Biochemist: The target is the DUF357 domain-containing protein from Methanomicrobiales.

Target sequence: MLEKVKVPPEVYRELVAINREIHYTTDYGQIIRKAEDNGYLHAAKWLEENEDLYRRGFARGFEPSS

Starting minibinder sequence: SLKKDKAELRKIVKELEKNPKSMDDLYKTVSKAEKKFVKILRKYGLNEVEEIEELFAELRELIWENKNEDLEDVKSEIKDKLEKAIEKLQ

The predicted pose of the binder on its target:
Amino acid sequence: MLEKVKVPPEVYRELVAINREIHYTTDYGQIIRKAEDNGYLHAAKWLEENEDLYRRGFARGFEPSS
Amino acid sequence: SLKKDKAELRKIVKELEKNPKSMDDLYKTVSKAEKKFVKILRKYGLNEVEEIEELFAELRELIWENKNEDLEDVKSEIKDKLEKAIEKLQ
Repeated sequence: MLEKVKVPPEVYRELVAINREIHYTTDYGQIIRKAEDNGYLHAAKWLEENEDLYRRGFARGFEPSS
Repeated sequence: SLKKDKAELRKIVKELEKNPKSMDDLYKTVSKAEKKFVKILRKYGLNEVEEIEELFAELRELIWENKNEDLEDVKSEIKDKLEKAIEKLQ
């Protein structure tokens, strides 16, 4: 049974956009730079602070927390 | 038909031989395969959706765990697991 990674709604919306446009990548530094370059600043900050949760979300997916 | 839809899944698995040039490309191919797999399961009312989603999470973990390894070795392992999963579709 897989639990998706819960993220704040504003982060969720931006992570979804990132995945749609450029897809997630195993290069953690690259995904942060892509988030910053595309103006997804909530996601960029979250990514900088949450490498382990990004790894889990890469495999399992993300969902918005309340 | 299920037979035709399984053939489409095998076509995606065959793409693994030629098309992914990077782990990122492999991630995209795995995501494409998962979408089709789940769509087929729902189309035919098959109960394995959660089991298949767990398989695909395992495949994406494999990509992450092996991101610095030989791409062709990771492709081969993913191909094998997908072929076995397609074979089990009834």

Every structure and every effect on binding we discuss is predicted by computation, not measured.

What does R60L do to the binder?

Structural biologist: R60, in helix 3, rests against target F58 and A59 and hydrogen-bonds to the A59 backbone. Leucine is predicted to impair binding severely, and the variant has no reliable placement on the target. Its side chain cannot make that hydrogen bond and carries no charge, and either loss could matter.

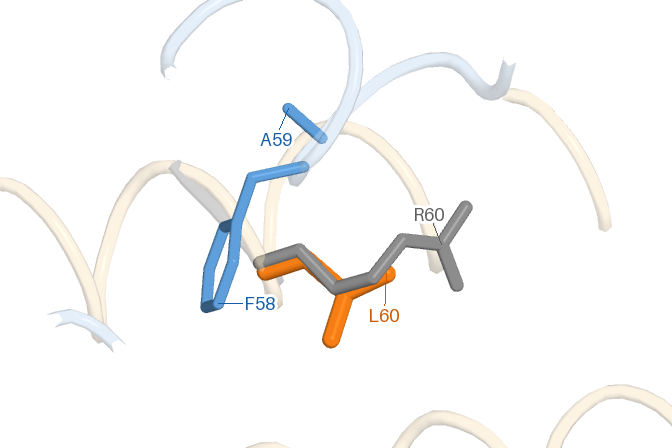
R60L overlaid on the earlier pose, with the old side chain gray, the new one orange, and target F58 and A59 blue. In every panel, a dashed line is a polar contact in that particular model; the text goes by what most predictions agree on, which may be fewer bonds.

Biochemist: What about R60W?

Structural biologist: Tryptophan replaces the same arginine beside target F58 and A59. Predicted affinity decreases sharply, and no dependable complex emerges. A broad, rigid ring seems a poor substitute for a flexible, charged chain.

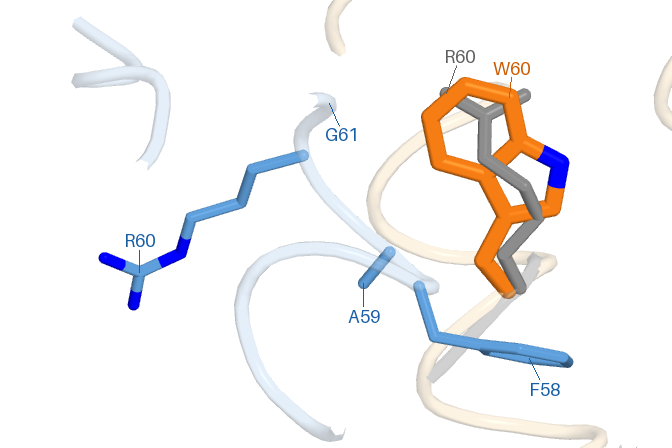
R60W overlaid on the earlier pose, near target F58, A59, R60 and G61.

Biochemist: And R60M, at that same contact?

Structural biologist: It too is predicted to impair binding greatly, with an uncertain pose. Methionine is long and flexible, so reach alone appears insufficient, and the positive charge may be what counts. The starting sequence remains the working design.

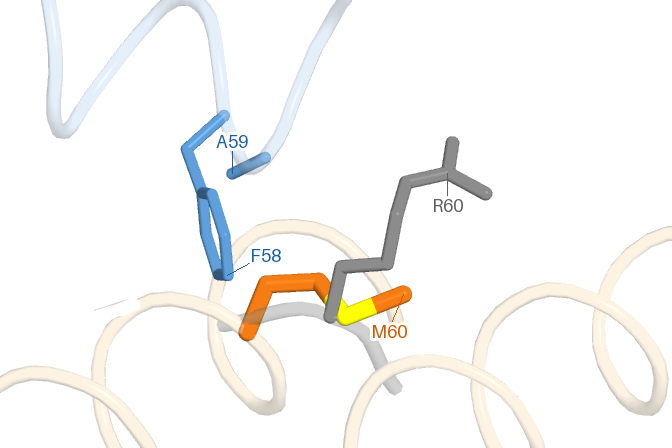
R60M beside target F58 and A59.

Biochemist: How does S31N fare?

Structural biologist: S31, in helix 2, makes no consistent contact with the target. Predicted affinity increases, and this variant becomes the working design. Asparagine makes no consistent contact either, and binder E65 loses its salt bridge to target R55, so the contacts don't explain the gain.

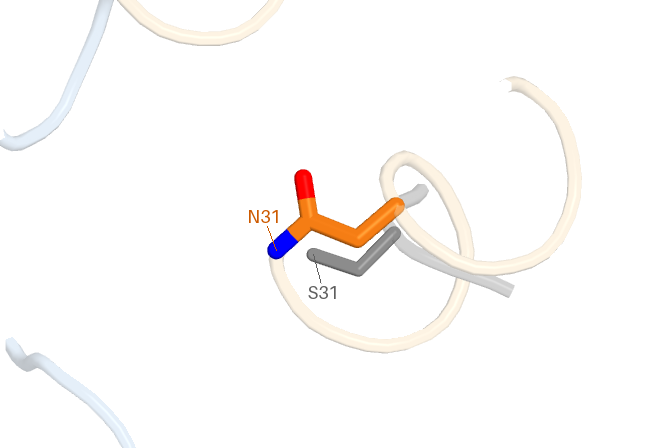
S31N, with no target residue near enough to draw.

Biochemist: What happens with D24E, K28R, E53I and A57P together?

Structural biologist: In helix 2, D24 sits against target T25 and hydrogen-bonds to it, while K28 lies against target H23. In helix 3, E53 grazes target L2, and A57 grazes target L2, A59 and R60. The combination is predicted to impair binding. E24 keeps the hydrogen bond but loses the packing, R28 still meets target H23, I53 has no lasting contact, and P57 presses against target L2. Proline may disturb the helix, but no edit can be singled out.

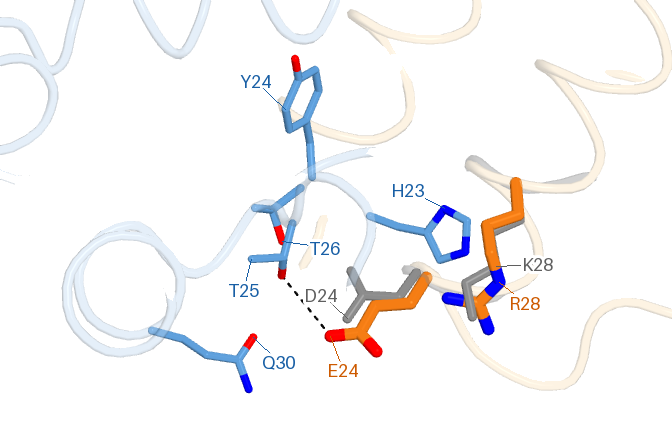
D24E and K28R near target H23, Y24, T25, T26 and Q30.

Biochemist: And K28L alone?

Structural biologist: That replaces the lysine lying against target H23. Predicted affinity is essentially unchanged, and the working design keeps K28. Leucine makes the same contact, which suggests that it depends on the hydrocarbon part of the side chain more than on charge.

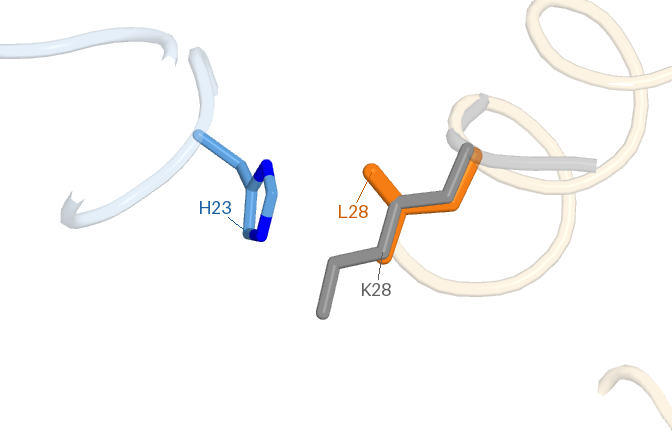
K28L beside target H23.

Biochemist: What does W64F do?

Structural biologist: W64, in helix 3, nestles among target T26, Y54, R55 and F58. Predicted affinity decreases, so the edit is dropped. Phenylalanine touches the same residues and binder I63 now reaches target F58, but binder K67 loses its contacts with target T26. In this sequence, the smaller ring may seat the helix less well.

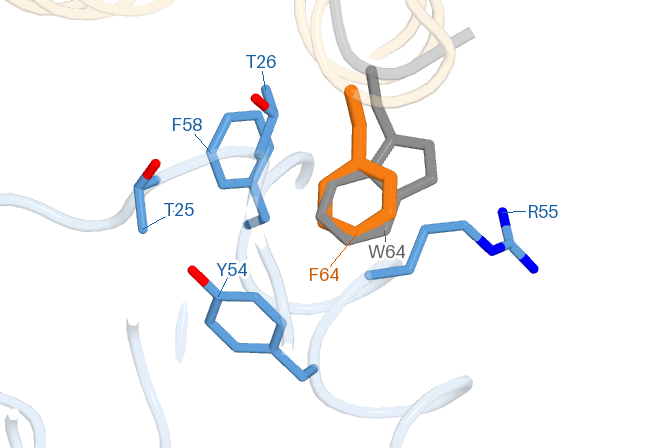
W64F among target T25, T26, Y54, R55 and F58.

Biochemist: How about K67F?

Structural biologist: K67, in the loop after helix 3, leans on target T26 and hydrogen-bonds to its backbone. The edit is predicted to impair binding markedly, leaving no trustworthy pose. An exposed backbone group probably suits a flexible, polar partner better than a nonpolar ring. K67 stays.

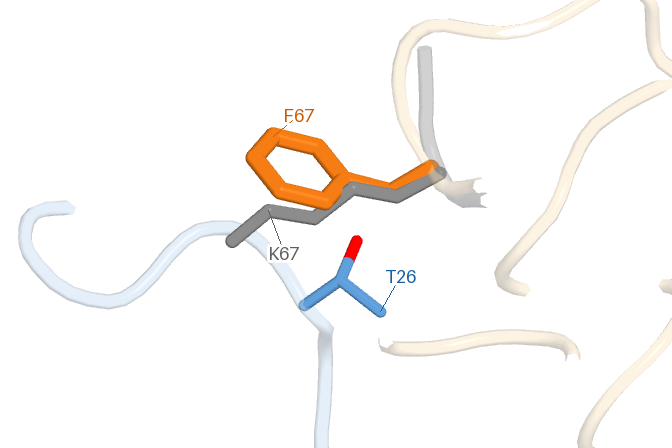
K67F beside target T26.

Biochemist: What comes of combining R60K, W64Y, E65D and L89I?

Structural biologist: In the working design, R60 touches target A59 and bonds to its backbone, and W64 sits among target T26, Y54, R55 and F58. E65 in helix 3 and L89 near the C-terminus have no regular target partner. Together the edits are predicted to improve binding, and all four enter the working design.

K60 still touches target A59, without the hydrogen bond, so that bond looks dispensable. Y64 keeps tryptophan's neighbors, D65 forms a salt bridge with target R55, and I89 has no regular contact. Elsewhere, binder D24 gains hydrogen bonds to the side chain and backbone of target T26, binder I63 meets target F58, and binder K67 lets go of T26. The new polar links may drive the gain, though the credit belongs to the set.

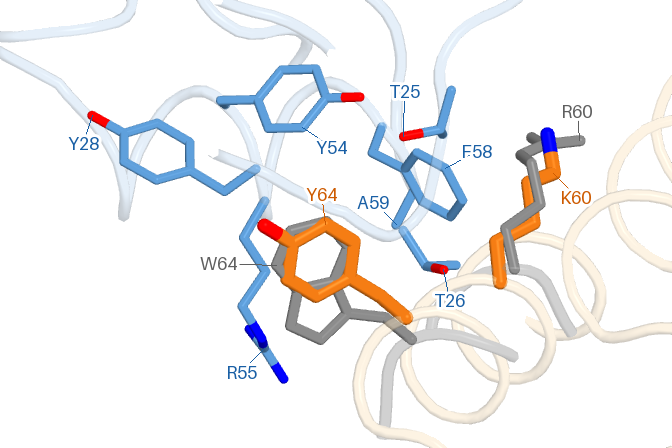
W64Y and R60K near target T25, T26, Y28, Y54, R55, F58 and A59.

Biochemist: What about M23R, K28T, I63M and Y64K?

Structural biologist: M23, in helix 2, brushes target T26. K28 meets target H23, I63 meets target F58, and Y64 fills the site between target T26, Y54, R55 and F58. Predicted affinity decreases steeply, and the variant cannot be placed with confidence. Losing the ring at 64 is a plausible cause, but the other edits may contribute.

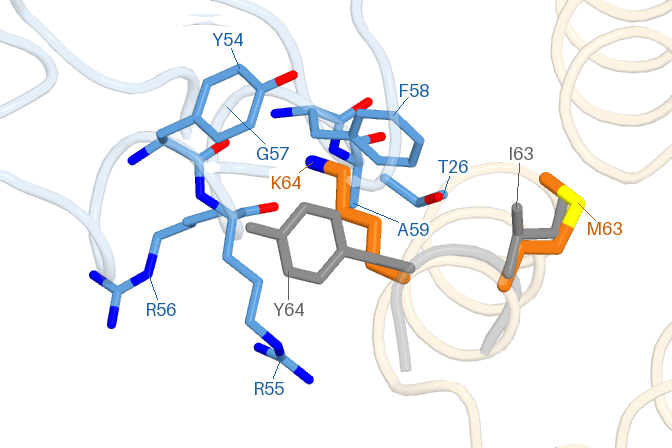
Y64K and I63M overlaid on the earlier pose, near target T26 and Y54 through A59.

Biochemist: And Y64W by itself?

Structural biologist: That returns tryptophan to tyrosine's place among target T26, Y54, R55 and F58. It is predicted to impair binding strongly. The ring keeps those neighbors and binder K67 regains target T26, but binder D24 loses its bond to the T26 side chain and binder I63 leaves target F58. The bulkier ring may hold its neighbors out of position. This reversal isolates tyrosine as important in the working design.

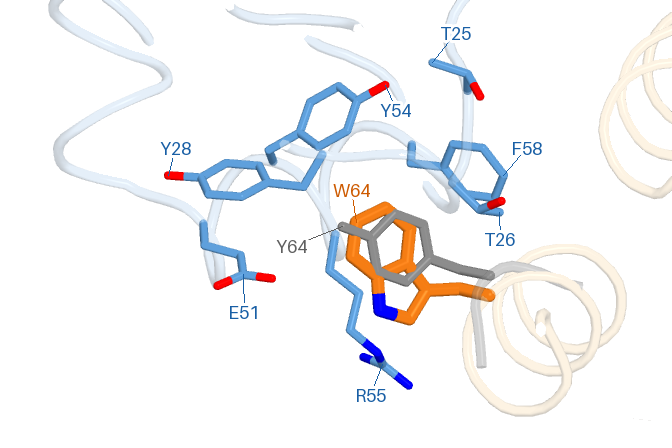
Y64W among target T25, T26, Y28, E51, Y54, R55 and F58.

Biochemist: How does Y64F compare with the working design?

Structural biologist: It removes only the hydroxyl from the ring in that same site. Predicted affinity decreases, so Y64 stays. Phenylalanine keeps the ring's contacts and binder K67 regains target T26, while binder I63 again loses target F58. The hydroxyl may help position the ring in a partly polar site, although no hydrogen bond from it to the target is evident.

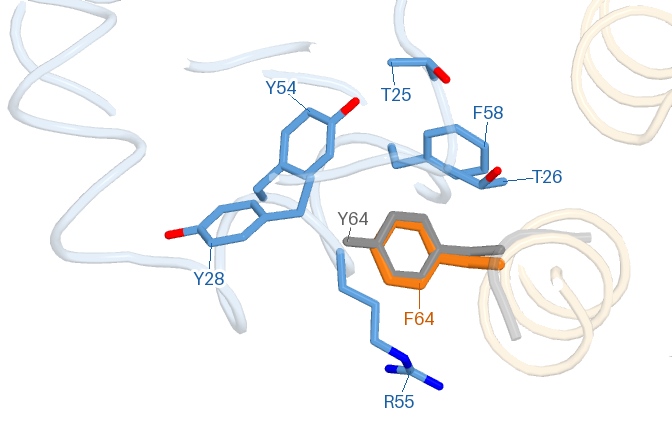
Y64F among target T25, T26, Y28, Y54, R55 and F58.

Biochemist: What does E61Q do?

Structural biologist: E61, in helix 3, touches target A59 and forms a salt bridge with the target's own R60. The edit is predicted to improve binding and joins the working design. Q61 gives up the salt bridge, keeps A59, and now lies against target R55 and hydrogen-bonds to its backbone. Binder K67 also recovers its packing and backbone bond with target T26. Unlike a carboxylate, an amide can donate a hydrogen bond to a backbone carbonyl, which likely makes the trade worthwhile.

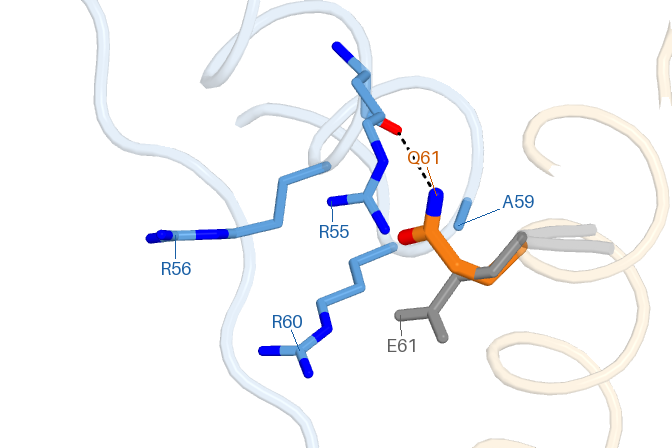
E61Q near target R55, R56, A59 and R60.

Biochemist: What happens with E53D, I63L, Y64H and D65E?

Structural biologist: All are in helix 3. E53 has no persistent contact, I63 meets target F58, Y64 sits among target T26, Y54, R55 and F58, and D65 pairs with target R55. There is a large decrease in predicted affinity, with no credible pose to inspect. The edits look conservative, but three alter contacting side chains, and their changes in shape may add up.

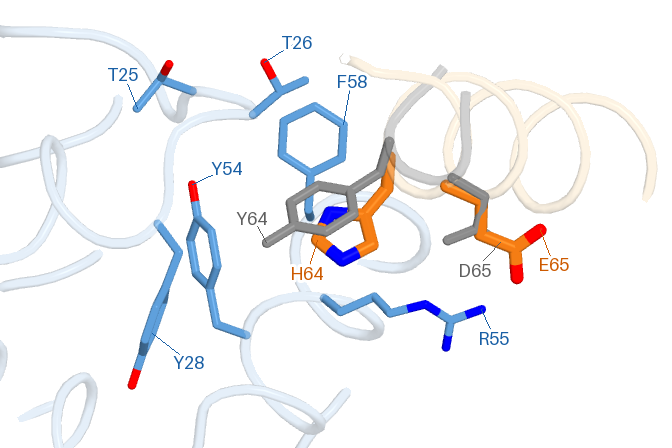
Y64H and D65E overlaid on the earlier pose, near target T25, T26, Y28, Y54, R55 and F58.

Biochemist: And K60L?

Structural biologist: K60 rests against target A59. Leucine is predicted to impair binding severely, and the binder's placement becomes unreliable. Arginine and lysine are both accommodated here, while leucine, methionine and tryptophan are not. That suggests a need for a long, positively charged side chain, even though no salt bridge to the target accounts for it.

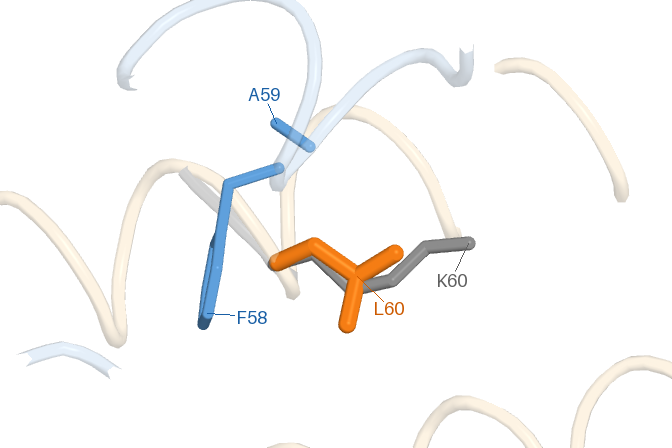
K60L overlaid on the earlier pose, beside target F58 and A59.

Biochemist: How do D24N, Y27W, E54I and D65K fare together?

Structural biologist: D24 hydrogen-bonds to target T25 and T26. Y27, also in helix 2, lies against target Y24 and F58 and bonds to the F58 backbone. E54, in helix 3, touches target M1 and bonds to its backbone, and D65 pairs with target R55. Predicted affinity decreases greatly, and the complex is too uncertain to read. Lysine at 65 could repel target R55, but so many contacts are altered that the cause stays open.

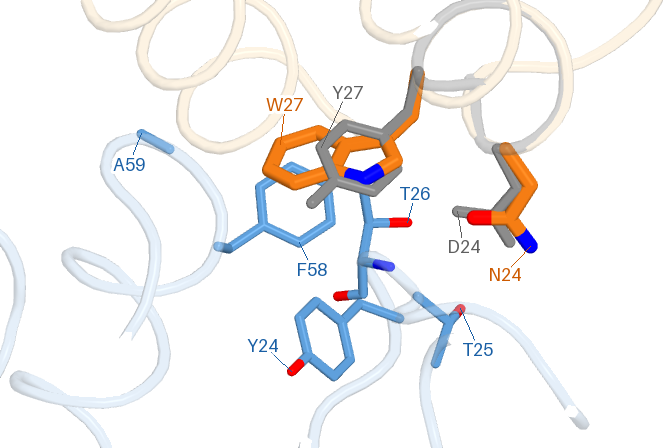
Y27W and D24N overlaid on the earlier pose, near target Y24, T25, T26, F58 and A59.

Biochemist: What about D24V alone?

Structural biologist: D24 sits against target T25 and hydrogen-bonds to T25, T26 and the T26 backbone. Valine is predicted to impair binding heavily. It still touches target T25, but all those hydrogen bonds disappear. These threonines apparently need a polar partner, and nonpolar contact does not compensate.

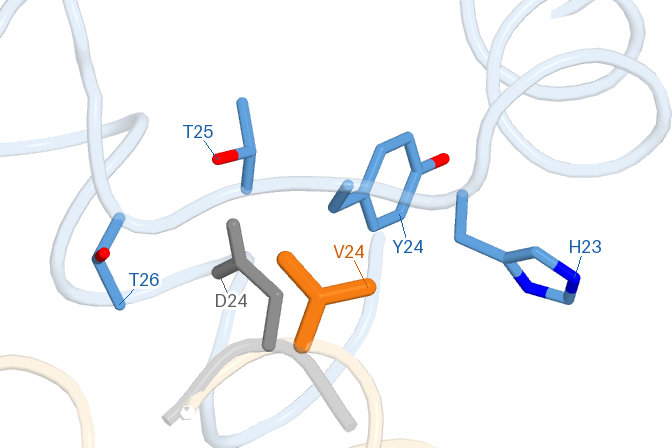
D24V near target H23, Y24, T25 and T26.

Biochemist: What does S22T do?

Structural biologist: S22, in the loop before helix 2, has no sustained contact with the target. Predicted affinity stays about level, and the working design keeps serine. Threonine finds no partner either, as one might expect of a mild change outside the interface.

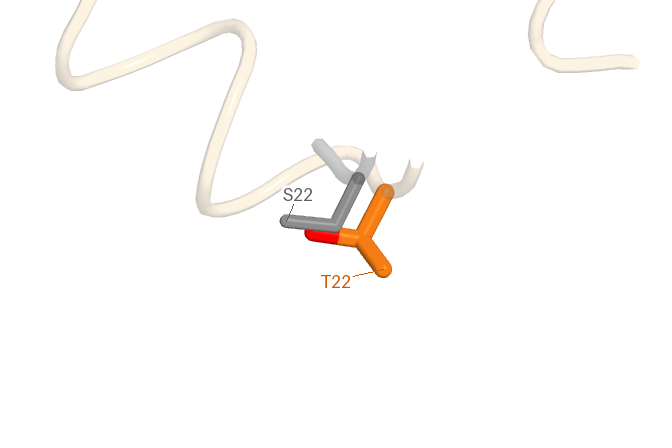
S22T, with no target residue near enough to draw.

Biochemist: And D24Y, E54A, Q61R and I63A together?

Structural biologist: D24 bonds to target T25 and T26, E54 to the backbone of target M1, and Q61 to the backbone of target R55, while I63 touches target F58. This variant is predicted to impair binding drastically and yields no convincing pose. Losing the aspartate probably contributes, given D24V, but its share cannot be separated from the rest.

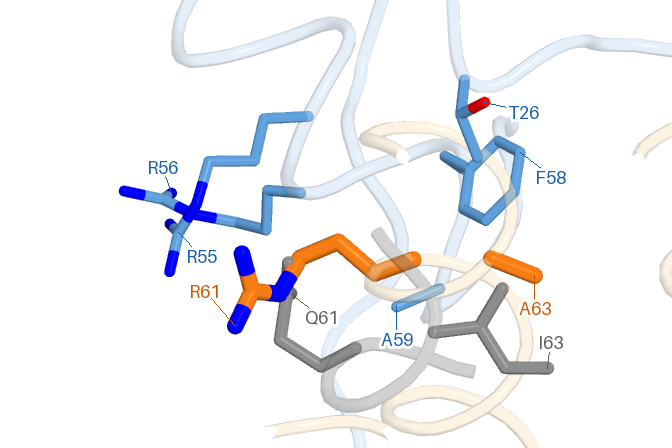
Q61R and I63A overlaid on the earlier pose, near target T26, R55, R56, F58 and A59.

Biochemist: Which design is best overall?

Structural biologist: The working design carrying S31N, R60K, E61Q, W64Y, E65D and L89I. Its predicted affinity is far higher than the starting design's, and its interface is modelled with confidence.

Final sequence: SLKKDKAELRKIVKELEKNPKSMDDLYKTVNKAEKKFVKILRKYGLNEVEEIEELFAELKQLIYDNKNEDLEDVKSEIKDKLEKAIEKIQ

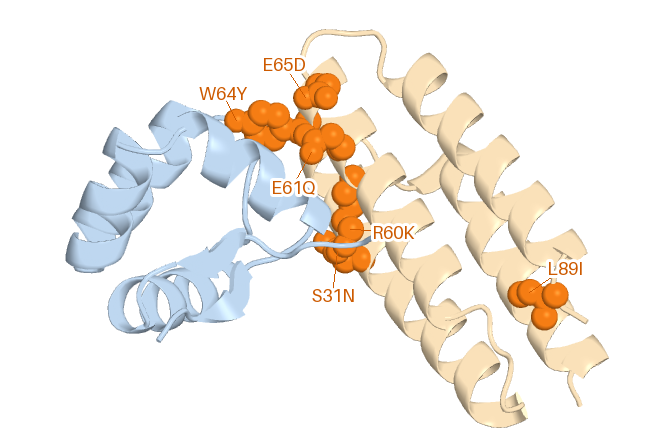
The whole final complex, with the target pale blue, the binder pale orange, and side chains that differ from the start as orange spheres.

Biochemist: So what does this target want from a binder?

Structural biologist: On helix 3, the predictions favor tyrosine at 64 among target T26, Y54, R55 and F58, lysine or arginine at 60 beside target A59, and glutamine at 61 to reach the backbone of target R55. They also favor aspartate at 24 to hydrogen-bond with target T25 and T26, and lysine at 67 beside T26. Asparagine at 31 is favored for reasons the contacts don't reveal.

Binder Y27 and I63 against target F58, E54 at target M1, and D65 opposite target R55 round out the modelled interface, though none is tested alone. Position 28, against target H23, accepts either lysine or leucine.

The predictions argue against hydrophobic replacements at 24, 60 and 67, and against exchanging the tyrosine at 64, even for another aromatic ring that touches the same residues.